# Shaping a nanobody to a helical surface of a DUF722 protein

The surface covered by this nanobody lay on a DUF722 domain-containing protein from Weissella muntiaci. It was built from helices and adjoining loops, and it mixed aromatic and aliphatic side chains with polar ones.

Target sequence: MARKDNKMADKIDKILQSYFSGDMAKDIEARKEFVNVRGRVDDVTLENDPQLLVMQHHFNICKMWTDDLPGIRLEVIGGIYKKELTWLEASFEYNVSRTTIAEWRNLLKRHIKPWLFISTNENNK

Starting nanobody: QVQLQESGGGLVQAGGSLRLSCAASGSISSFFAMGWYRQAPGKEREFVAGIIFNTAANYADSVKGRFTISRDNAKNTVYLQMNSLKPEDTAVYYCAVRRGKAPTLASLFTESGAYWGQGTQVTVSS

Predicted complex (target, then binder):
Amino acid sequence: MARKDNKMADKIDKILQSYFSGDMAKDIEARKEFVNVRGRVDDVTLENDPQLLVMQHHFNICKMWTDDLPGIRLEVIGGIYKKELTWLEASFEYNVSRTTIAEWRNLLKRHIKPWLFISTNENNK
Amino acid sequence: QVQLQESGGGLVQAGGSLRLSCAASGSISSFFAMGWYRQAPGKEREFVAGIIFNTAANYADSVKGRFTISRDNAKNTVYLQMNSLKPEDTAVYYCAVRRGKAPTLASLFTESGAYWGQGTQVTVSS
């Protein structure tokens, strides 16, 4: 049974992968540097660059929902998203079922999903 | 443990502008949401605008495009810039602060359990 929300689930997985790998933080800093250089020409600032605002919003959501995760759950979810652990390796190393790992991931994704539909400043006009 | 001080209300002609401010003190973090509600005479209190972090704002449909919420996290202060004011915007405006984790963003801004300010009157004359 194909579900129409599979594309949203893939987007959340990509956001979490970028967050846990550190790529999101690196991309935010690279974007800040780009805006600082370009802003001398285009009057674009760190406060009004649409791409930077979206990236920062996604970072804040991920941080808010992951900062308080139990340590084992954070290690397993983080390891899987960083592609440092397979599901089987995580199950074996942490003595938890793959079903439990799926439940942990799915709960995190359910918490994050409603927050991603809030566009930063774009819907406020 | 959170105290709120509102300011900026007053009387203004239709089409005019006002800026409300609300300073919060006490135990506040960037993960707390801050927002504005209003209550007109004979009506229930309604959500106007809310913000979490300094990047995620939500507005009631009736104020979209006219009102802008912003937040200065260093001062723990939320602002509501109200432009193109209408007589229907006449109400007591309340600042509210609450914990940001919620099942949905909508429940964040409609749930009880917030700290509330005493309110500031906004009156828009024709």
């Amino acid at each position: 049974m194909a579900r129409k929300d599979n594309k949203m689930a893939d987007k959340i997985d990509k956001i979490l992968q970028s967050y846990f790998s550190g790529d999101m933080a690196k991309d935010i800093e690279a974007r800040k540097e780009f805006v600082n250089v370009r802003g001398r020409v285009d009057d674009v600032t760190l406060e009004n660059d649409p791409q930077l605002l979206v990236m920062q919003h996604h970072f804040n959501i991920c941080k808010m929902w992951t900062d308080d995760l139990p340590g084992i759950r954070l290690e397993v979810i983080g390891g899987i998203y960083k592609k440092e652990l397979t599901w089987l390796e995580a199950s074996f190393e942490y003595n938890v079922s793959r079903t439990t790992i799926a439940e942990w991931r799915n709960l995190l994704k359910r918490h994050i999903k409603p927050w991603l539909f809030i566009s930063t400043n774009e819907n406020n006009k | 443990q959170v105290q709120l001080q509102e300011s900026g209300g007053g009387l203004v002609q239709a089409g005019g502008s006002l800026r409300l401010s609300c300073a919060a003190s006490g135990s506040i973090s960037s993960f707390f949401a801050m927002g504005w509600y209003r209550q007109a005479p004979g009506k229930e209190r309604e959500f106007v605008a809310g913000i979490i972090f300094n990047t995620a704002a939500n507005y009631a449909d009736s104020v979209k495009g006219r009102f802008t919420i912003s937040r200065d996290n260093a001062k723990n202060t939320v602002y509501l810039q109200m432009n193109s004011l209408k007589p229907e915007d006449t109400a007591v405006y309340y600042c509210a602060v609450r914990r940001g984790k919620a099942p949905t963003l909508a429940s964040l801004f409609t749930e009880s359990g917030a700290y509330w300010g005493q309110g500031t009157q906004v009156t828009v004359s024709s």

Residues were numbered sequentially along each chain, not by an antibody convention. The target's helices supplied L53, Q56, H57, N60, I61, M64, W65, P114 and W115 to the site, and its loops supplied D68, I118, S119, T120 and N124.

All structures and binding effects were computed rather than measured, and they may be mistaken. A script made each design by changing the parent sequence, meaning the best one found up to that point. The first parent was the starting nanobody, which could not be placed reliably on the target.

## Design 1: I52->F and L105->V

The binder's I52 in CDR2 became aromatic and its L105 in CDR3 was shortened; neither had established contacts. Assessed against the target, the variant showed a loss in predicted affinity and was discarded. Its placement was also uncertain, so contacts offered no explanation.

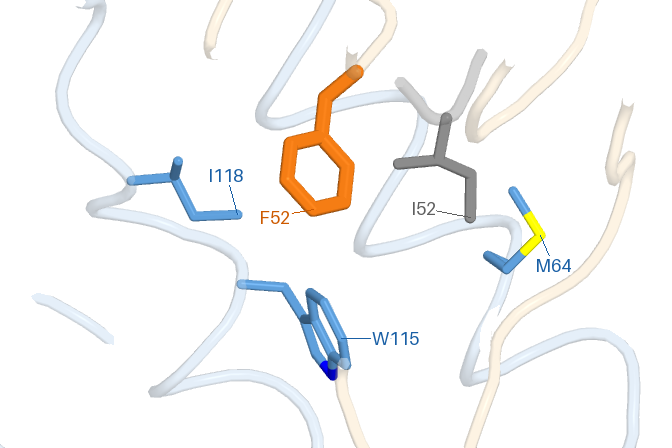
The I52->F change, with the old side chain in gray, the new one in orange, and target residues M64, W115 and I118 in blue. Here and below, any dashes link polar atoms that lie close in one sampled model; the discussion ignores those that don't recur across predictions.

## Design 2: F53->E

This change exchanged a CDR2 ring, whose partners were unknown, for a negatively charged side chain. The calculations indicated that it disfavored complex formation, and the parent sequence stayed. No dependable pose emerged, although the cost of removing water from a carboxylate may have contributed.

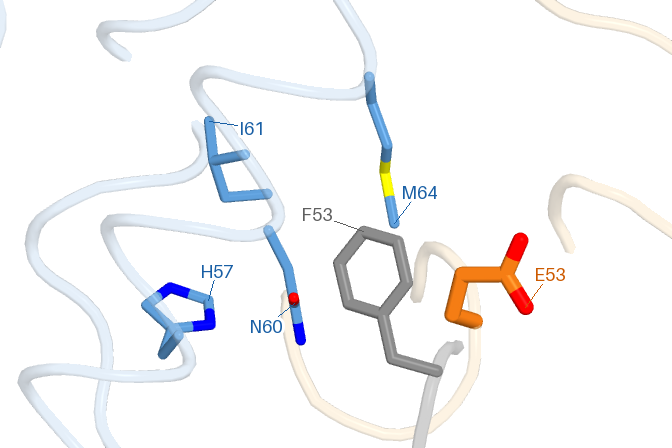
The F53->E change with target residues H57, N60, I61 and M64.

## Design 3: L108->S

The binder's L108 in CDR3, with no assignable contacts, became a small, polar serine. When it came to this change, predicted binding got worse, so leucine was kept. Lost hydrophobic surface was a possible cause, but the model was too uncertain to confirm it.

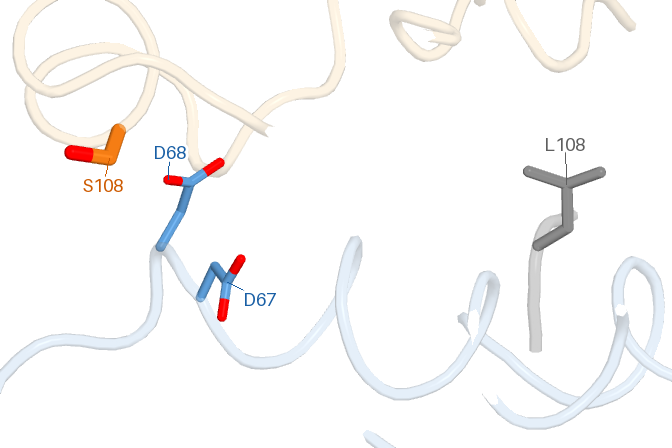
The L108->S change with target residues D67 and D68, the old binder superimposed on the new pose.

## Design 4: F31->N and A57->P

The binder's F31 in CDR1 became a polar amide and its A57 in CDR2 a backbone-restricting proline. Neither had known partners. The computed consequence was that binding worsened, and both changes were dropped. Their effects could not be separated, nor the complex modelled with confidence.

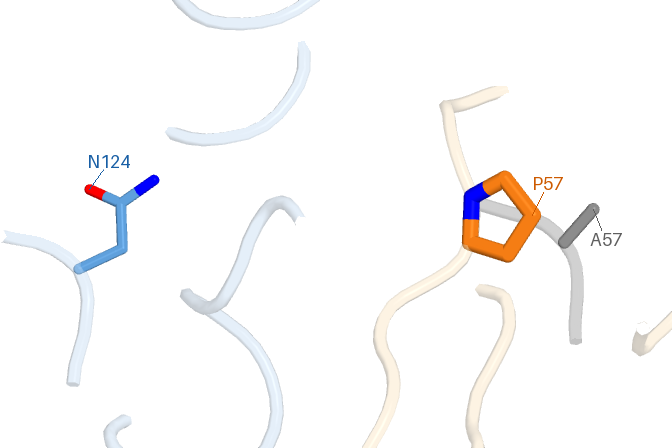
The A57->P change with target residue N124.

## Design 5: K101->V and A102->W

These changes removed a positive charge and added a bulky ring at adjacent CDR3 positions whose contacts were undefined. In terms of predicted binding, the variant was impaired, and it was set aside. It had no reliable pose to show whether charge, bulk or both mattered.

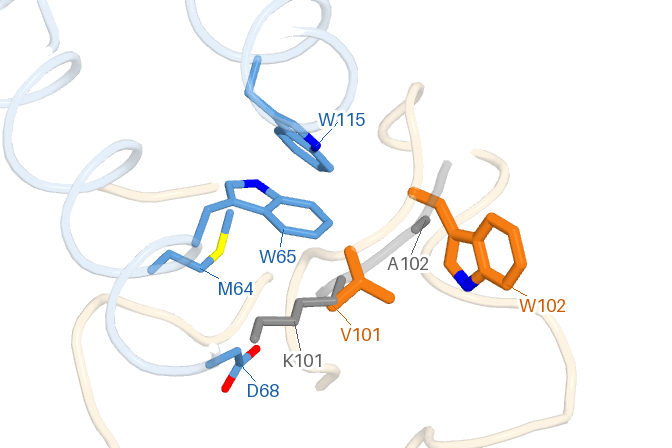
The K101->V and A102->W changes with target residues M64, W65, D68 and W115.

## Design 6: F53->Y

The binder's F53, still without defined partners, gained a hydroxyl group. With this change, the complex was expected to form less readily, so phenylalanine remained. The pose was again unresolved, but this result and the glutamate result together suggested a preference for a wholly nonpolar side chain.

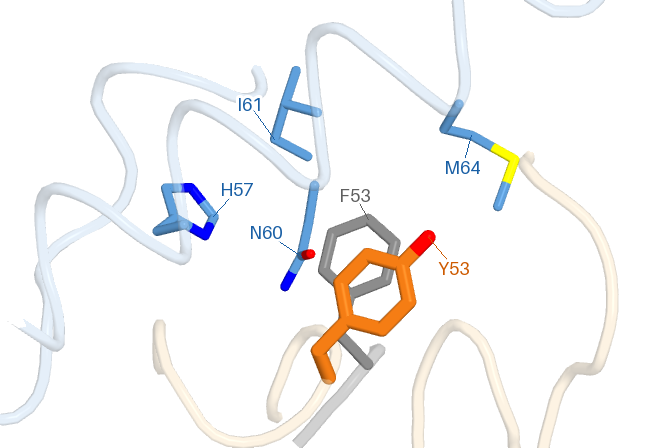
The F53->Y change with target residues H57, N60, I61 and M64.

## Design 7: F31->M and A56->N

The binder's F31 became a flexible methionine and its A56 in CDR2 a larger, polar asparagine. Neither had been located against the target. The variant registered a loss in computed affinity and was not kept. No trustworthy contacts explained this, and because both replacements of F31 had come with a second change, its own role stayed unclear.

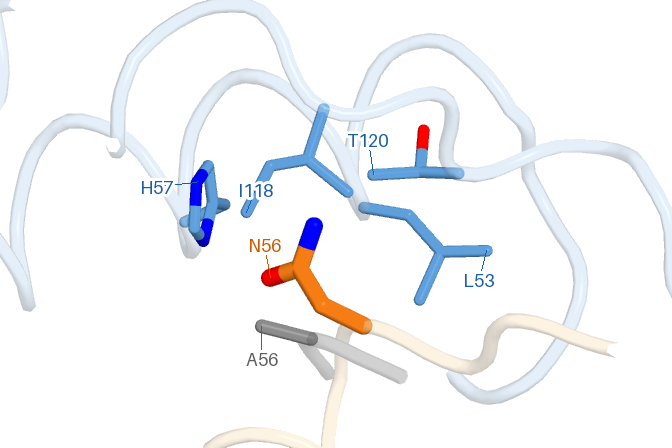
The A56->N change with target residues L53, H57, I118 and T120.

## Design 8: T55->R

A long, positively charged arginine replaced the binder's compact T55 in CDR2, whose contacts were undetermined. According to the calculations, this disfavored association, and threonine was retained. Size or charge may have been responsible, but the placement was too doubtful to tell.

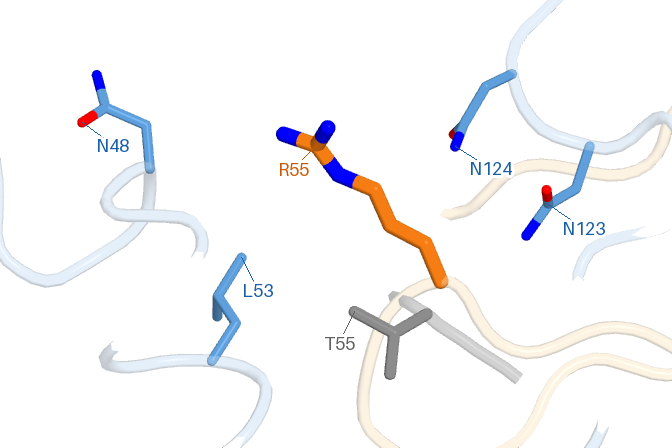
The T55->R change with target residues N48, L53, N123 and N124, the old binder superimposed on the new pose.

## Design 9: P103->N

The binder's P103 in CDR3, also without known partners, became asparagine. With this change, predicted binding got better, and the design became the parent sequence.

The nanobody now adopted a credible pose, yet its N103 only grazed target W115. So slight a contact hardly explained the gain. Proline restricts the backbone, and its removal may have helped the loop settle in this particular sequence.

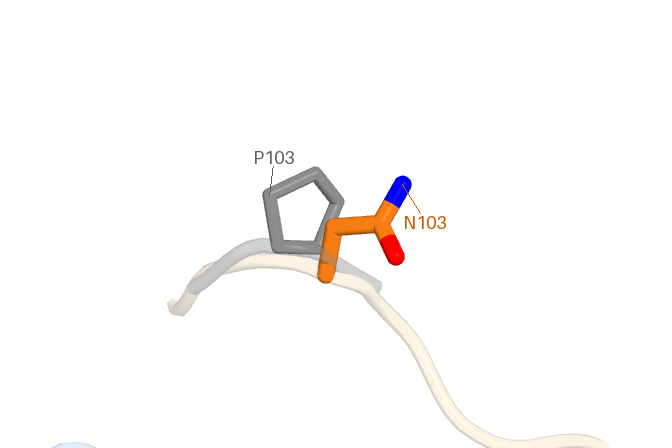
The P103->N change, with no target residue near enough to be drawn.

## Design 10: F32->I and N54->M

The binder's F32 in CDR1, which rested against target M64, W65 and W115, became isoleucine. Its N54 in CDR2, which just brushed target L53, became methionine. The predicted consequence was weaker binding, and the parent sequence stood.

The variant no longer had a dependable pose. Isoleucine may have been unable to span a methionine and two tryptophans as the flat ring had, although the second change could also have been responsible.

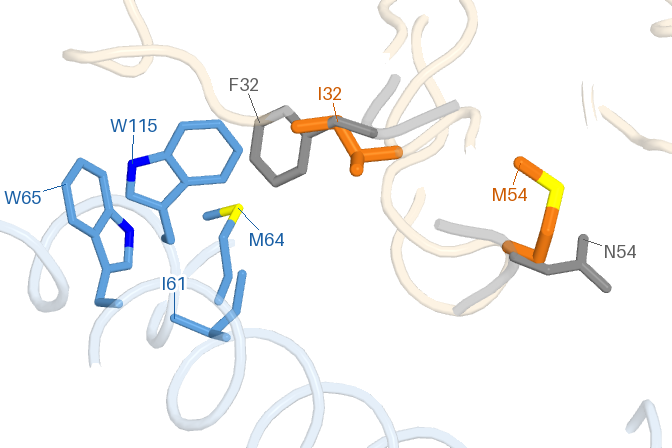
The F32->I and N54->M changes with target residues I61, M64, W65 and W115.

## Design 11: I52->Y and L105->F

Aromatic rings replaced the binder's I52, which lay against target H57 and W115, and its L105, which met target W115 and I118. In modelled binding, the variant was severely impaired, and neither change was carried forward.

Its placement became uncertain. Both original side chains had touched the same target tryptophan, so one or both larger rings plausibly crowded a space that was already filled.

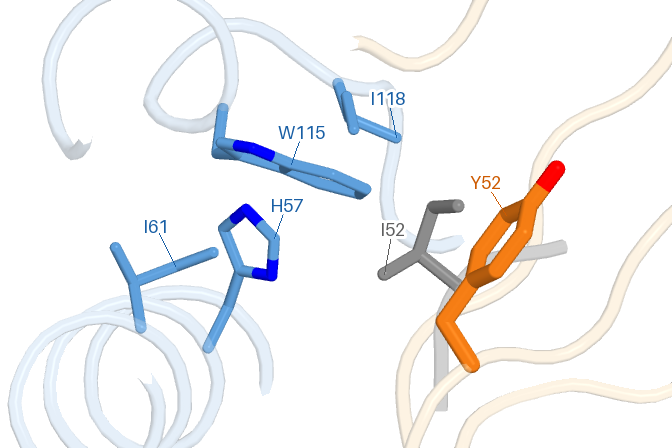
The I52->Y change with target residues H57, I61, W115 and I118.

## Design 12: N58->Y

The binder's N58 in CDR2, in marginal contact with target I118, became tyrosine. After this change, the complex was predicted to form much more readily, and the design became the parent sequence.

The new Y58 packed against target I118. A broad ring offers an isoleucine far more nonpolar surface than a short amide does, which probably accounted for the gain.

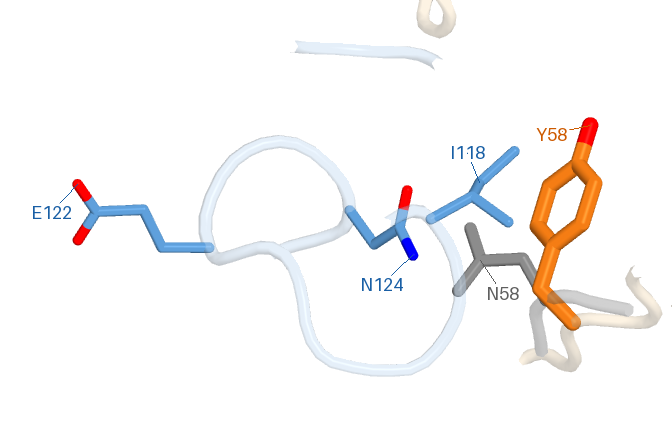
The N58->Y change with target residues I118, E122 and N124.

## Design 13: T55->S

This change removed a methyl group from the binder's T55, which sat against target Q56 and H57 and formed a hydrogen bond to H57. Assessed against the target, the variant showed a large loss in predicted affinity and was discarded.

Serine kept both interactions with target H57 but lost the contact with Q56, and the binder's Y58 no longer packed against target I118. The hydroxyl alone thus appeared insufficient. Threonine's branched shape may have both supplied packing and steadied CDR2.

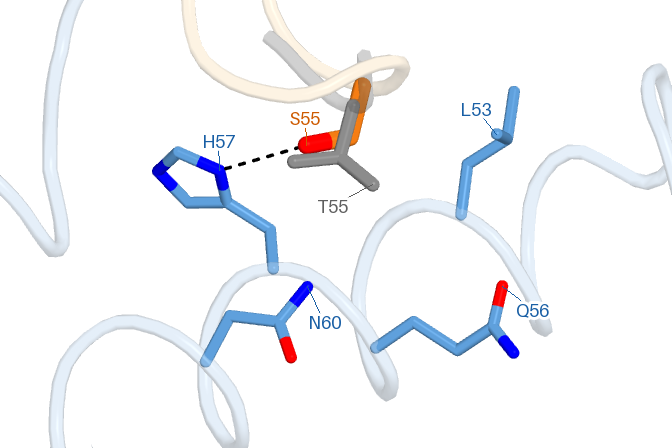
The T55->S change with target residues L53, Q56, H57 and N60.

## Design 14: F53->N and L105->I

The binder's F53, which covered target N60, I61 and M64, became asparagine. Its L105, which leaned on target W115, became isoleucine. The calculations indicated that the pair strongly disfavored complex formation, so the parent sequence was retained.

No reliable pose remained. Losing the nonpolar ring was a plausible cause, consistent with the glutamate and tyrosine results, but the altered branching at binder position 105 could not be excluded.

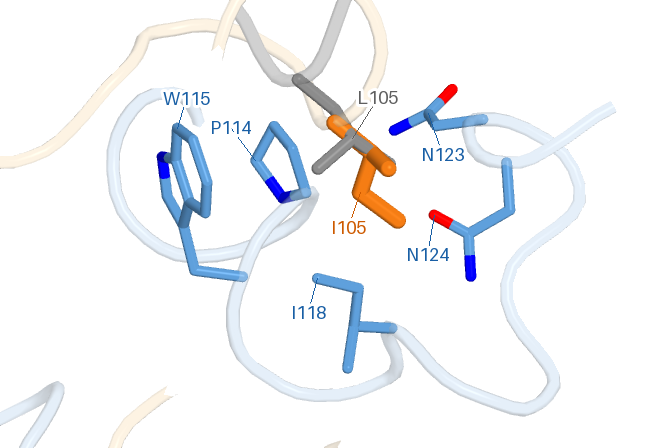
The L105->I change with target residues P114, W115, I118, N123 and N124, the variant superimposed on the earlier design's pose.

## Design 15: A56->F and N103->P

The binder's A56, which abutted target H57, became phenylalanine. Its N103, which scarcely reached target W115, reverted to proline. For this pair, predicted binding got better, and both changes entered the parent sequence.

The new F56 lay against target I118 and T120, while the binder's Y58 shifted from target I118 to T120. The restored P103 only skimmed target P114 and W115. Broader coverage of the target loop may have explained the gain, although neither change was tested alone in this parent. Asparagine at binder position 103 was apparently not essential in this setting.

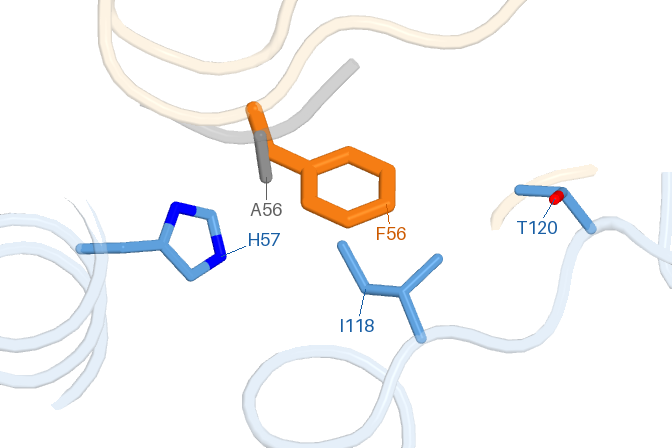
The A56->F change with target residues H57, I118 and T120.

## Design 16: T55->P

Proline replaced the binder's T55, which still contacted target Q56 and H57 and held its hydrogen bond to H57. The computed consequence was that binding worsened greatly, and the change was rejected.

The variant could not be placed with confidence. Proline lacks both a hydroxyl and a backbone amide hydrogen, so it probably removed the hydrogen bond and may also have distorted CDR2.

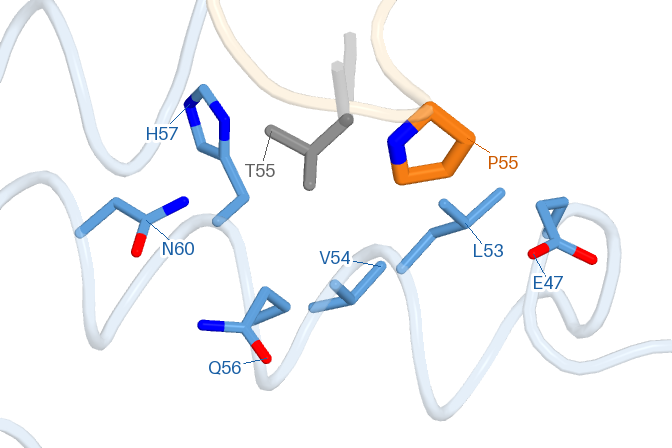
The T55->P change with target residues including L53, Q56, H57 and N60, the variant superimposed on the earlier design's pose.

## The resulting binder and the target's preferences

Design 15 was the best overall, with predicted binding far better than that of the starting nanobody. Because position 103 had reverted, it differed from the start only by A56->F and N58->Y. Its interface was modelled with moderate confidence.

Final nanobody: QVQLQESGGGLVQAGGSLRLSCAASGSISSFFAMGWYRQAPGKEREFVAGIIFNTFAYYADSVKGRFTISRDNAKNTVYLQMNSLKPEDTAVYYCAVRRGKAPTLASLFTESGAYWGQGTQVTVSS

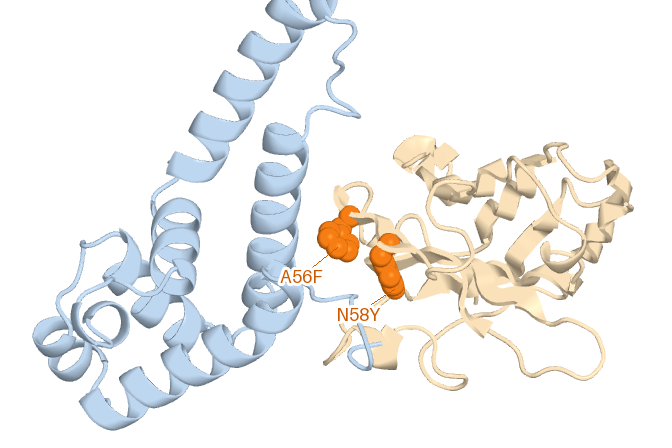
The whole final complex, with the target in pale blue, the binder in pale orange, and the side chains that differ from the start as orange spheres.

The predictions favored a largely hydrophobic interface organized around target W115. The binder's aliphatic I52, L105 and L108 all packed against that ring, as did A102, whose backbone also formed a hydrogen bond to it. Nonpolar rings suited the neighboring helical surface, where binder F32 covered target I61, M64, W65 and W115, and binder F53 covered target N60, I61 and M64. Aromatic side chains at binder positions 56 and 58 suited the target loop bearing I118 and T120.

Two polar side chains complemented this packing. Threonine at binder position 55 combined a compact, branched shape with a hydrogen bond to target H57. The binder's K101 lay along target M64 and W65 and formed a salt bridge with D68, although its contribution was never isolated.

Single changes argued against added polarity at binder positions 53 and 108, and against arginine, serine or proline at 55. Paired changes cautioned, less specifically, against disturbing binder F32, I52, K101, A102 and L105. Overall, the predictions favored preserving the close fit around target W115 and H57 while extending aromatic surface from CDR2 toward target I118 and T120.